# Mutating a nanobody against a DUF1579 protein

The starting design was a 122-residue nanobody modelled with all three complementarity-determining regions (CDRs) and part of its framework against a DUF1579 domain-containing protein from Sphingosinicellaceae.

Target: MMRTLMAVVAAVALAGPVAAQTPQRDLAAQAAAMHKIDGLKGRWLGQGVRLNLDGTSYNFTQTMINEPHANGLLLTLEGKSLRQGPAEAFQPGSGSFAVISFDDKTGEYLLRSFGFGEMVPAKAELIAPSTFRWTAAAGPAMLRFTIDLSKPGVWNEVGERSGDGGKTWQATNKLVAYRVEER

Starting nanobody: EVQLQASGGGFVQPGGSLRLSCAASGATSSFALMGWFRQAPGKEREFVSAIWVAHEGIHYYADSVKGRFTISRDNSKNTVYLQMNSLRAEDTATYYCAWDEIERGGYDITYWGQGTQVTVSS

The two are predicted to dock like this:
């Protein structure tokens, strides 16, 4: 009786069916997986260092606004990096935006990063109960970011690059951020 | 709309101290960077110091003032102070406070206060 996908119904009746062997998503599994990464939520302010390949480095300040959407099935991450020393404190920074979801068919977290007119997909995983990692291709290189949330209110992040297909990794940035009160 | 009120300027002999304050009202964001700029006659405005309102451990100084000036904030996070020690004639300028709010969507809005005069002379 209820089809539709039909449904399109849907936006309305919603319809949500049925029968005709339309593959179903396990929303409870998606929600449960997303609850496991609740430690990422909130507003964060911190400082980091970027390590360039030529041996130079520079400091940056990072803000992050990480919020649930779609009844907790999605997590958005909006970051802004304010780079370069004091003279740059009031200059426009670079921004990033990403969406995390859980694919209940593959059992994987997926992160989709948006910027510069592109979407860059990444696979992500909990490598420990409070440690989250994602890995993405960057041309011939790979990038990965490991976020350790084991200390309450503290975000410890290491970014790394591999030029040999993930066999060895070199640090490219480190960030320590602290949760701040919401407005 | 954020409104800023700066105070604490004045006359002081070389080697003396002054404390500037800047109070913000109407702020709507916990992500605010408050700072000080200065401008001497005939010169361009230059950065002096800035502090993140949410985390006082994250602050910045121009090289010319490091070790002499200290930026801080009150517990309410609505007032920022600049303690200026070991003042020199070249610190003479009009000091302006600025408040930069980082909004959702990545947009910044910068508000400027009225200047307060600092004069260092014998």
């Amino acid at each position: 009786m209820m089809r539709t996908l039909m449904a399109v119904v849907a936006a309305v009746a919603l319809a949500g069916p049925v029968a005709a062997q339309t593959p179903q998503r396990d929303l409870a599994a998606q929600a449960a997986a997303m609850h496991k990464i609740d430690g990422l939520k909130g507003r964060w302010l911190g400082q980091g260092v970027r390590l360039n390949l030529d041996g130079t480095s520079y400091n940056f300040t990072q803000t992050m606004i990480n919020e649930p959407h779609a009844n907790g099935l999605l997590l958005t991450l909006e970051g802004k990096s304010l780079r370069q020393g004091p003279a740059e404190a009031f200059q426009p920074g670079s921004g990033s935006f990403a969406v995390i979801s859980f694919d209940d068919k593959t059992g994987e977290y997926l992160l989709r990063s948006f910027g510069f007119g592109e979407m860059v997909p990444a696979k992500a995983e909990l490598i420990a109960p409070s440690t989250f990692r994602w890995t993405a291709a960057a041309g011939p290189a790979m990038l990965r970011f490991t976020i350790d949330l084991s200390k309450p209110g503290v975000w410890n992040e290491v970014g790394e690059r591999s030029g040999d297909g993930g066999k060895t990794w070199q640090a490219t940035n480190k960030l320590v951020a602290y949760r701040v009160e919401e407005r | 709309e954020v409104q800023l009120q700066a105070s604490g300027g004045g006359f002081v002999q070389p080697g003396g101290s002054l404390r500037l304050s800047c109070a913000a009202s109407g702020a709507t964001s916990s992500f605010a960077l408050m700072g000080w700029f200065r401008q001497a006659p005939g010169k361009e405005r230059e950065f002096v110091s800035a502090i993140w309102v949410a985390h006082e451990g994250i602050h910045y100084y121009a090289d010319s003032v490091k070790g002499r000036f200290t930026i801080s904030r009150d517990n309410s996070k609505n007032t920022v102070y600049l303690q200026m020690n070991s003042l020199r004639a070249e610190d003479t300028a009009t000091y302006y406070c600025a408040w930069d709010e980082i909004e959702r969507g990545g947009y910044d809005i910068t508000y400027w206060g009225q200047g307060t005069q600092v004069t260092v002379s014998s």

Residues are numbered sequentially along each chain, without an antibody numbering scheme. All structures and binding effects here were computed, and confirming them would take experiments.

Nanobody residues L33, F37, F47, A50, A98 and D100 surrounded F90, on a target loop. The nanobody's F31 and W52 lay across the target's strands, meeting at target T63. Along CDR3, R104 and D108 formed salt bridges with target E67 and K80, respectively, while the backbone of G105 and G106 hydrogen-bonded to target E78.

Each design was made from, and compared with, the best one so far, called the reference. Mutations always refer to the nanobody.

## 1. T28I/S30R

T28I/S30R was computed to be strongly unfavorable. In CDR1, T28 had only grazed target R183, and S30 target V180 and E181. The mutant could not be placed reliably on the target, and such light original contacts did not explain why.

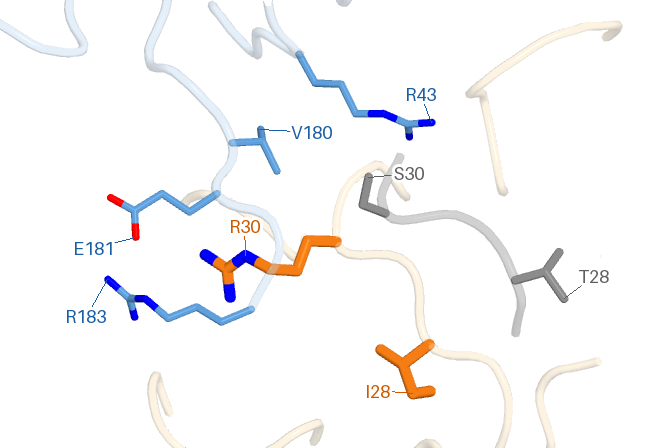
S30R and T28I near target R43, V180, E181 and R183, with old side chains gray, new ones orange and target residues blue. These views use one predicted model apiece and draw its polar contacts as dashes; the text counts only contacts that most of the models share.

## 2. S29A/Y107F

Predicted affinity fell sharply with S29A/Y107F. Each mutation removed a hydroxyl group, although S29 had merely brushed target R183 and Y107 had no consistent target contact. No dependable binding mode emerged, and the cause remained unclear.

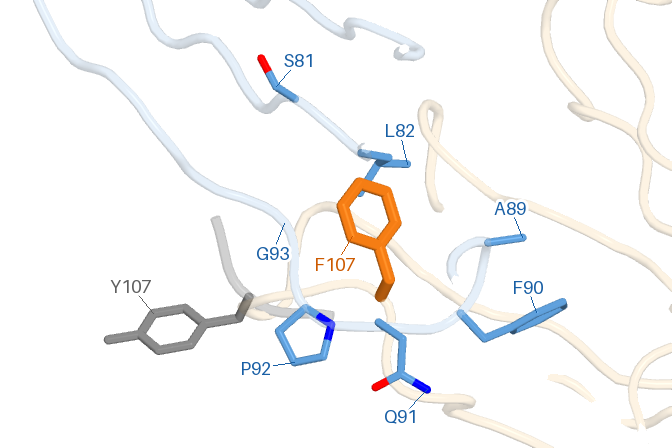
Y107F with target L82, A89, F90, Q91 and P92.

## 3. H55R/A98I

H55R/A98I brought a large fall in predicted affinity. H55 had lightly touched target L45 and Y178, while A98 sat against target F90. A branched isoleucine may have crowded that aromatic ring, but the mutant's placement was too uncertain to tell.

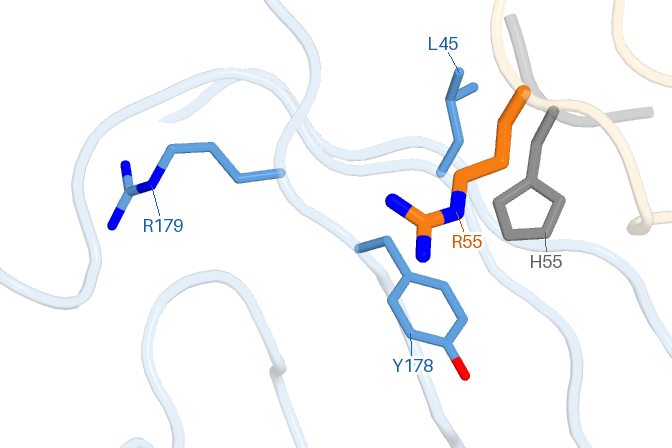
H55R beside target L45, Y178 and R179.

## 4. G57A/A98I/G105L

G57A/A98I/G105L was computed to be highly unfavorable. G57 had skimmed target Q47, and the G105 backbone had bonded to target E78. Replacing glycines restricts the shapes a loop can take, and A98I again added bulk beside target F90. With no reliable complex, these possibilities could not be separated.

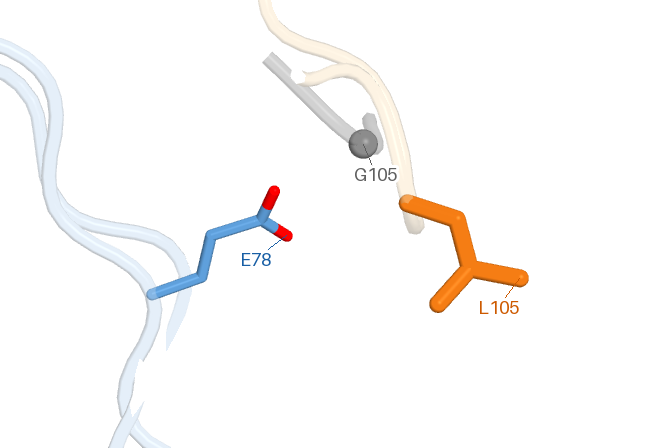
G105L next to target E78.

## 5. L33I/G35L/R104K

With L33I/G35L/R104K, predicted affinity dropped steeply. L33 had rested on target A89 and F90, with G35 just reaching F90, so a leucine at 35 may have taken up space the ring needed. Lysine kept the charge that R104 had paired with target E67, but the model was too uncertain to show whether the bridge survived.

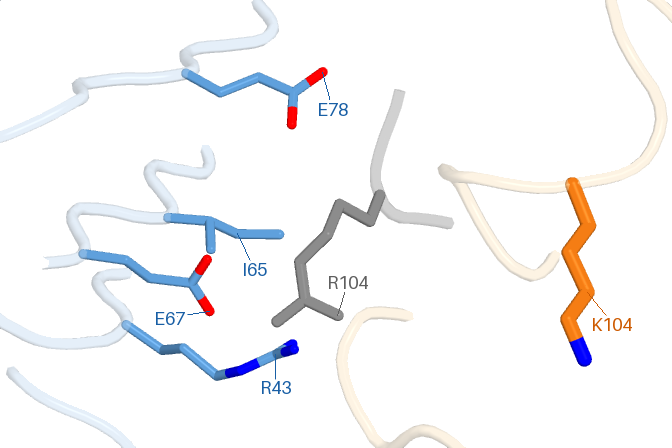
R104K among target R43, I65, E67 and E78.

## 6. S29D/F31Y

The computed effect of S29D/F31Y was very unfavorable, and the nanobody's position became uncertain. F31 had lain against target R43, W44, T63, I65 and V180. Tyrosine may have pushed a hydroxyl into this largely nonpolar contact, though the new charge at 29 could also have mattered.

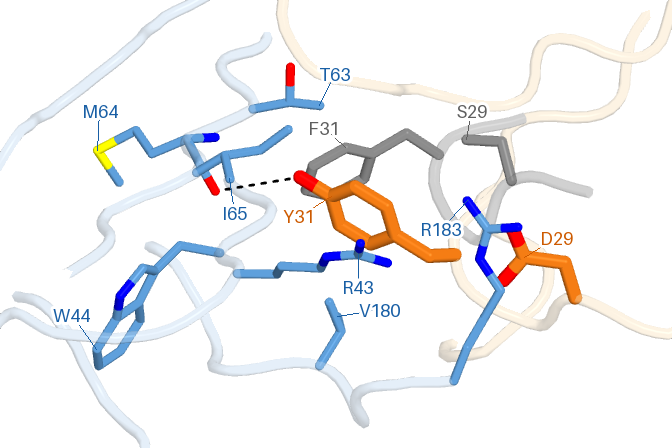
F31Y and S29D with target R43, W44, T63, I65, V180 and R183.

## 7. A54I/R104L/D108E

Predicted affinity fell far below the reference for A54I/R104L/D108E. Leucine could not reproduce the salt bridge from R104 to target E67, glutamate lengthened the partner of target K80, and isoleucine enlarged the residue touching target V180. Any of these might have contributed, as no trustworthy arrangement was found.

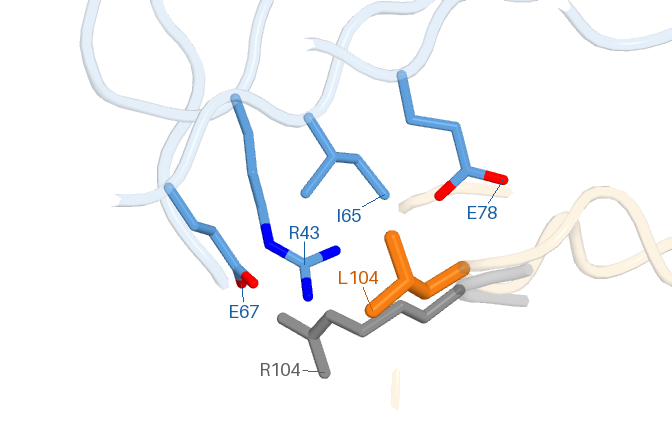
R104L near target R43, I65, E67 and E78.

## 8. S29Y/F31W

S29Y/F31W also lowered predicted affinity greatly. Both CDR1 side chains grew, and tryptophan may have been too large for the space F31 occupied over target T63 and I65. The new contacts could not be established.

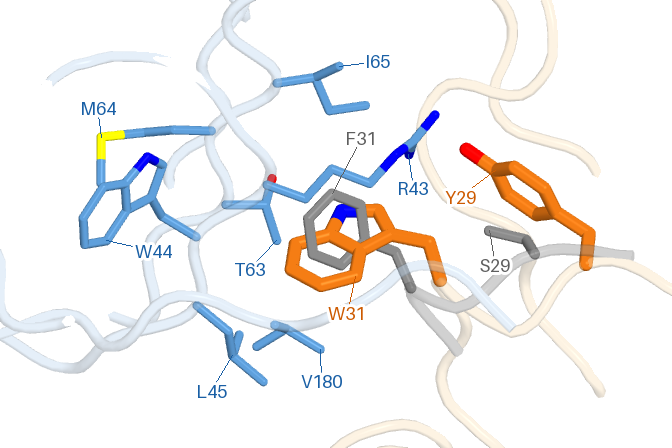
F31W and S29Y with target R43, W44, L45, T63, I65 and V180.

## 9. S30R/F31L/L33P

The combination S30R/F31L/L33P was computed to be strongly unfavorable and gave no settled binding mode. Proline replaced the leucine that had met target A89 and F90. Its constrained backbone could have distorted CDR1, but two neighboring residues changed with it.

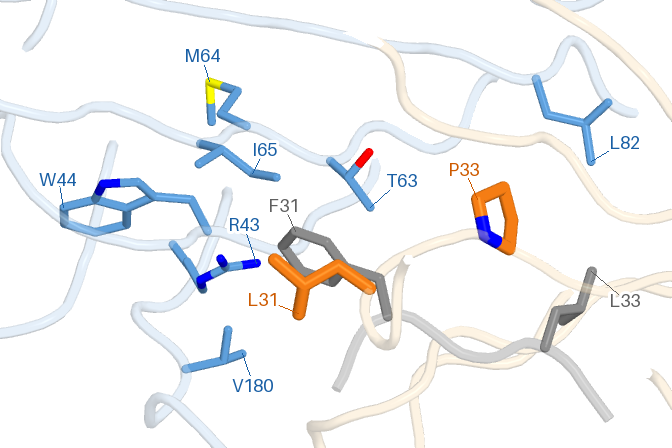
F31L and L33P with target R43, T63, I65, L82 and V180.

## 10. S29K/Y107W

For S29K/Y107W, the fall in predicted affinity was large, and the complex was poorly defined. Lysine brought positive charge near target R183, which might have repelled it. Neither original residue had made a firm contact, however, so this explanation was tentative.

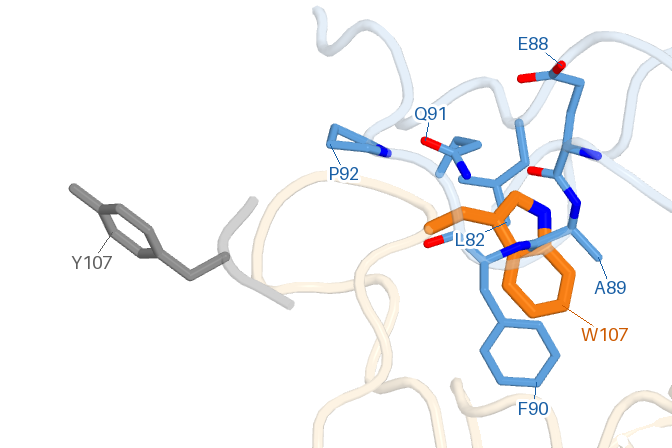
Y107W with target L82, E88, A89, F90 and Q91.

## 11. L33K/G35F/W52P

L33K/G35F/W52P sent predicted affinity sharply down. It introduced charge and bulk beside target F90 and removed the tryptophan that had covered target L45, T61, T63 and L82. Both nonpolar patches were plausibly disrupted, although no credible model of the complex resulted. The starting design remained the reference.

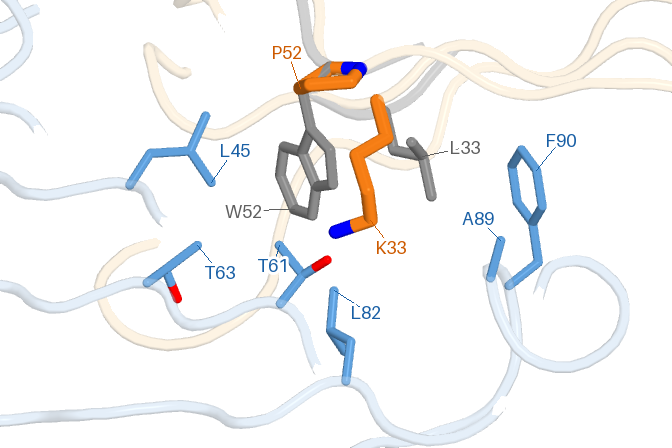
L33K and W52P with target L45, T61, T63, L82, A89 and F90.

## 12. F31L/E103R/Y107G

Predicted affinity rose with F31L/E103R/Y107G, which became the reference. L31 kept the contacts with target T63 and I65, while losing those with R43, W44 and V180. The unchanged nanobody residue I102 now also reached target T63. R103 lightly touched target I65 and E78, and position 107 still had no steady contact.

Reversing the charge at 103 may have suited the acidic surface around target E78, but no mutation was tested alone. Leucine at 31 was evidently tolerated here, suggesting that its companions were the trouble in design 9.

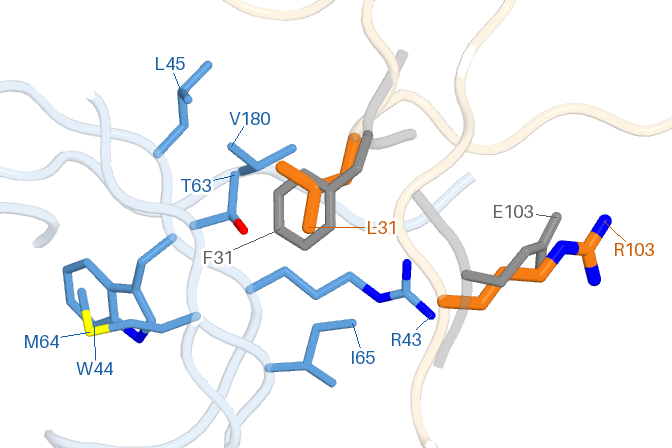
F31L and E103R with target R43, W44, T63, I65 and V180.

## 13. S30K/R104N

S30K/R104N left predicted affinity essentially unchanged. In the reference, S30 hydrogen-bonded to the backbone of target E181 and lay against R183; lysine kept only the latter contact. N104 exchanged the salt bridge with target E67 for a hydrogen bond and touched target I65. Elsewhere, nanobody F47 reached target A89 and the R103 backbone bonded to target K80. Gains and losses apparently balanced, and design 12 stayed the reference.

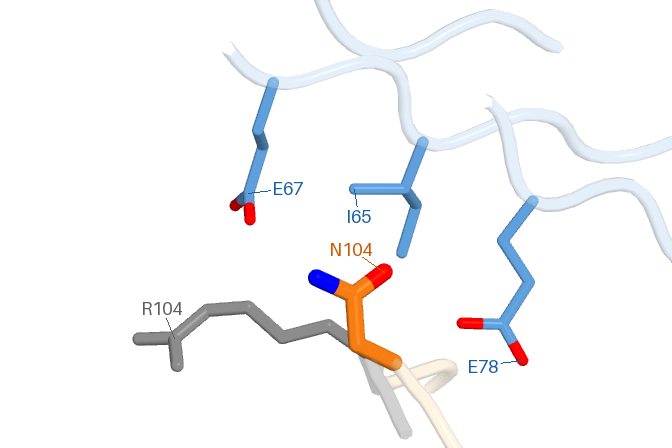
R104N beside target I65, E67 and E78.

## 14. I58N/G105H

I58N/G105H was computed to be markedly unfavorable. I58 had packed against target L45 and Q47, whereas asparagine only hydrogen-bonded to Q47. H105 preserved the backbone bond to target E78. The new polar bond may have been poor compensation for uncovering L45, although histidine could also have strained CDR3.

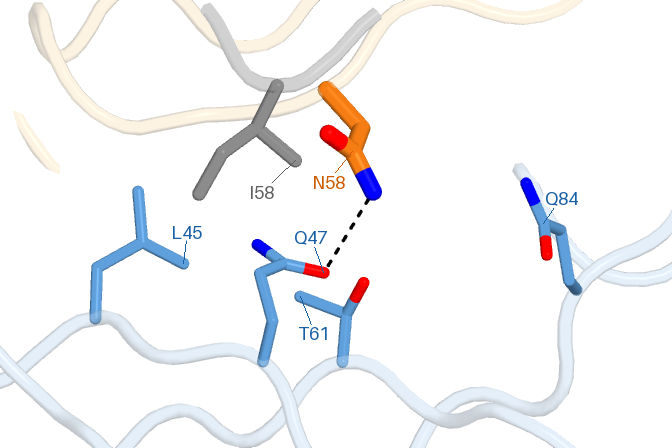
I58N with target L45, Q47, T61 and Q84.

## 15. L31R/L33I

A steep fall in predicted affinity followed L31R/L33I, and the binding mode could not be resolved. Arginine put a charge where leucine had covered target T63 and I65, near the similarly charged target R43, a likely mismatch. L33 only grazed target P86 in this reference, but its replacement could not be ruled out as a cause.

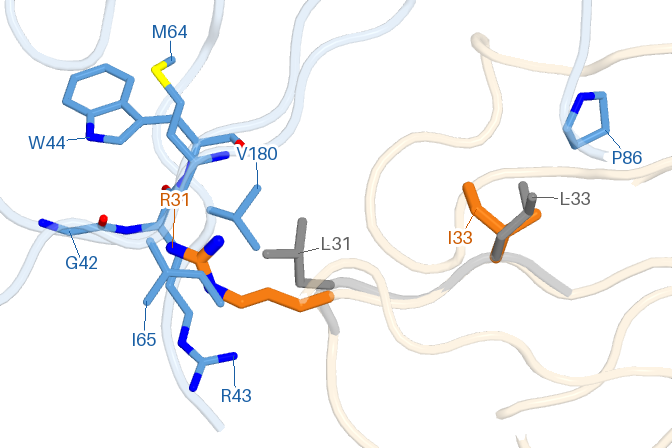
L31R and L33I with target R43, W44, I65, P86 and V180.

## 16. S30R/D100Y

S30R/D100Y was computed to be strongly favorable and became the new reference. Y100 retained the contact with target F90 and added a hydrogen bond to target K80. An aromatic ring probably suited F90 better than a carboxylate, which is costly to shield from water. R30 gave up the bond to the target E181 backbone and only brushed target residues V180 through R183. The contacts pointed toward D100Y as the main contributor, without isolating it.

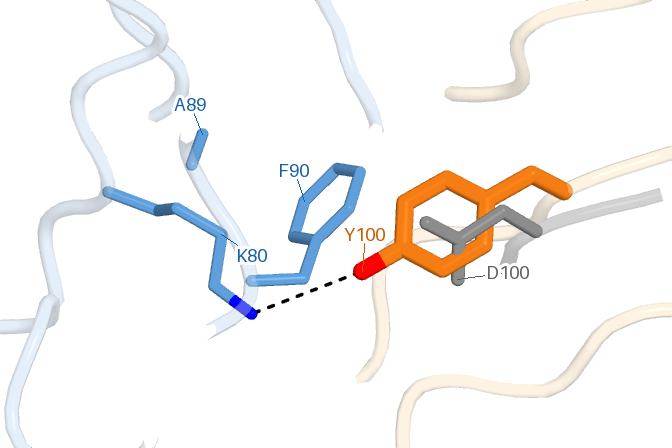
D100Y with target K80, A89 and F90.

## 17. H55N/G106S

With H55N/G106S, predicted affinity rose, and both mutations were kept. N55 lost the histidine's packing against target Y178 and just touched target L45, while S106 lost the backbone bond to target E78. Nanobody Y100 also lost its bond to target K80. In exchange, nanobody L33 packed against target A89, R104 lay against target E67, and the R103 backbone bonded to target K80. Since both mutated positions lost contacts, the benefit may have come from the surrounding loops resettling.

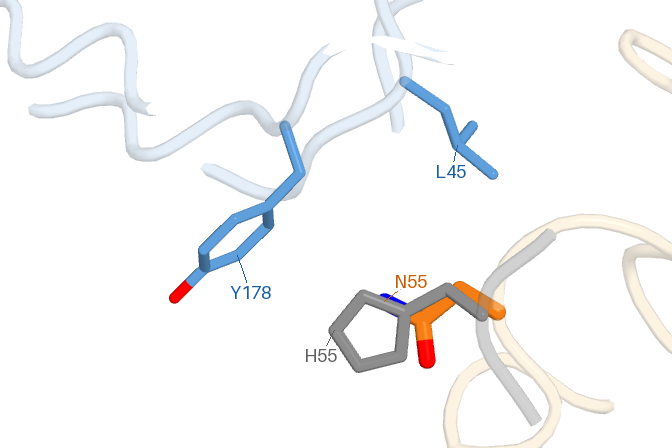
H55N near target L45 and Y178.

## The resulting interface

Design 17 was the best overall, with predicted affinity far above the start and a confidently modelled interface. It carried S30R/F31L/H55N/D100Y/E103R/G106S/Y107G.

Final nanobody: EVQLQASGGGFVQPGGSLRLSCAASGATSRLALMGWFRQAPGKEREFVSAIWVANEGIHYYADSVKGRFTISRDNSKNTVYLQMNSLRAEDTATYYCAWYEIRRGSGDITYWGQGTQVTVSS

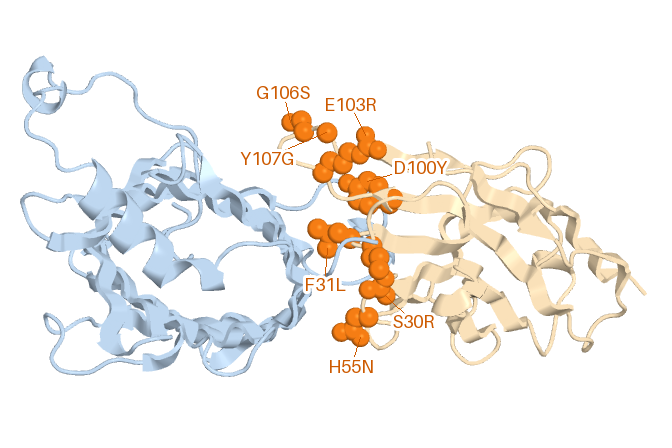
The final complex, with the target pale blue, the nanobody pale orange and side chains that differ from the start as orange spheres.

The predictions favored a nonpolar and aromatic enclosure for target F90, supplied by nanobody L33, F37, F47, A98 and Y100, with the tyrosine also bonding to the backbone of target Q91. On the strands, they favored hydrophobic cover: L31 over target T63 and I65, W52 over L45, T61, T63 and L82, and I58 over L45 and Q47.

The target's charged residues were met by polar groups from CDR3. Nanobody D108 paired with target K80, and the backbone at 103 and 105 bonded to K80, with 105 also reaching E78. Nanobody R104 paired with target E67, although a design with asparagine there fared about as well.

Because mutations always came in groups, the cautions apply to combinations. The predictions disfavored designs with added bulk at 35 or 98, a larger aromatic or a charge at 31, proline at 52, a polar residue at 58, or replacements for S29, L33 or G105.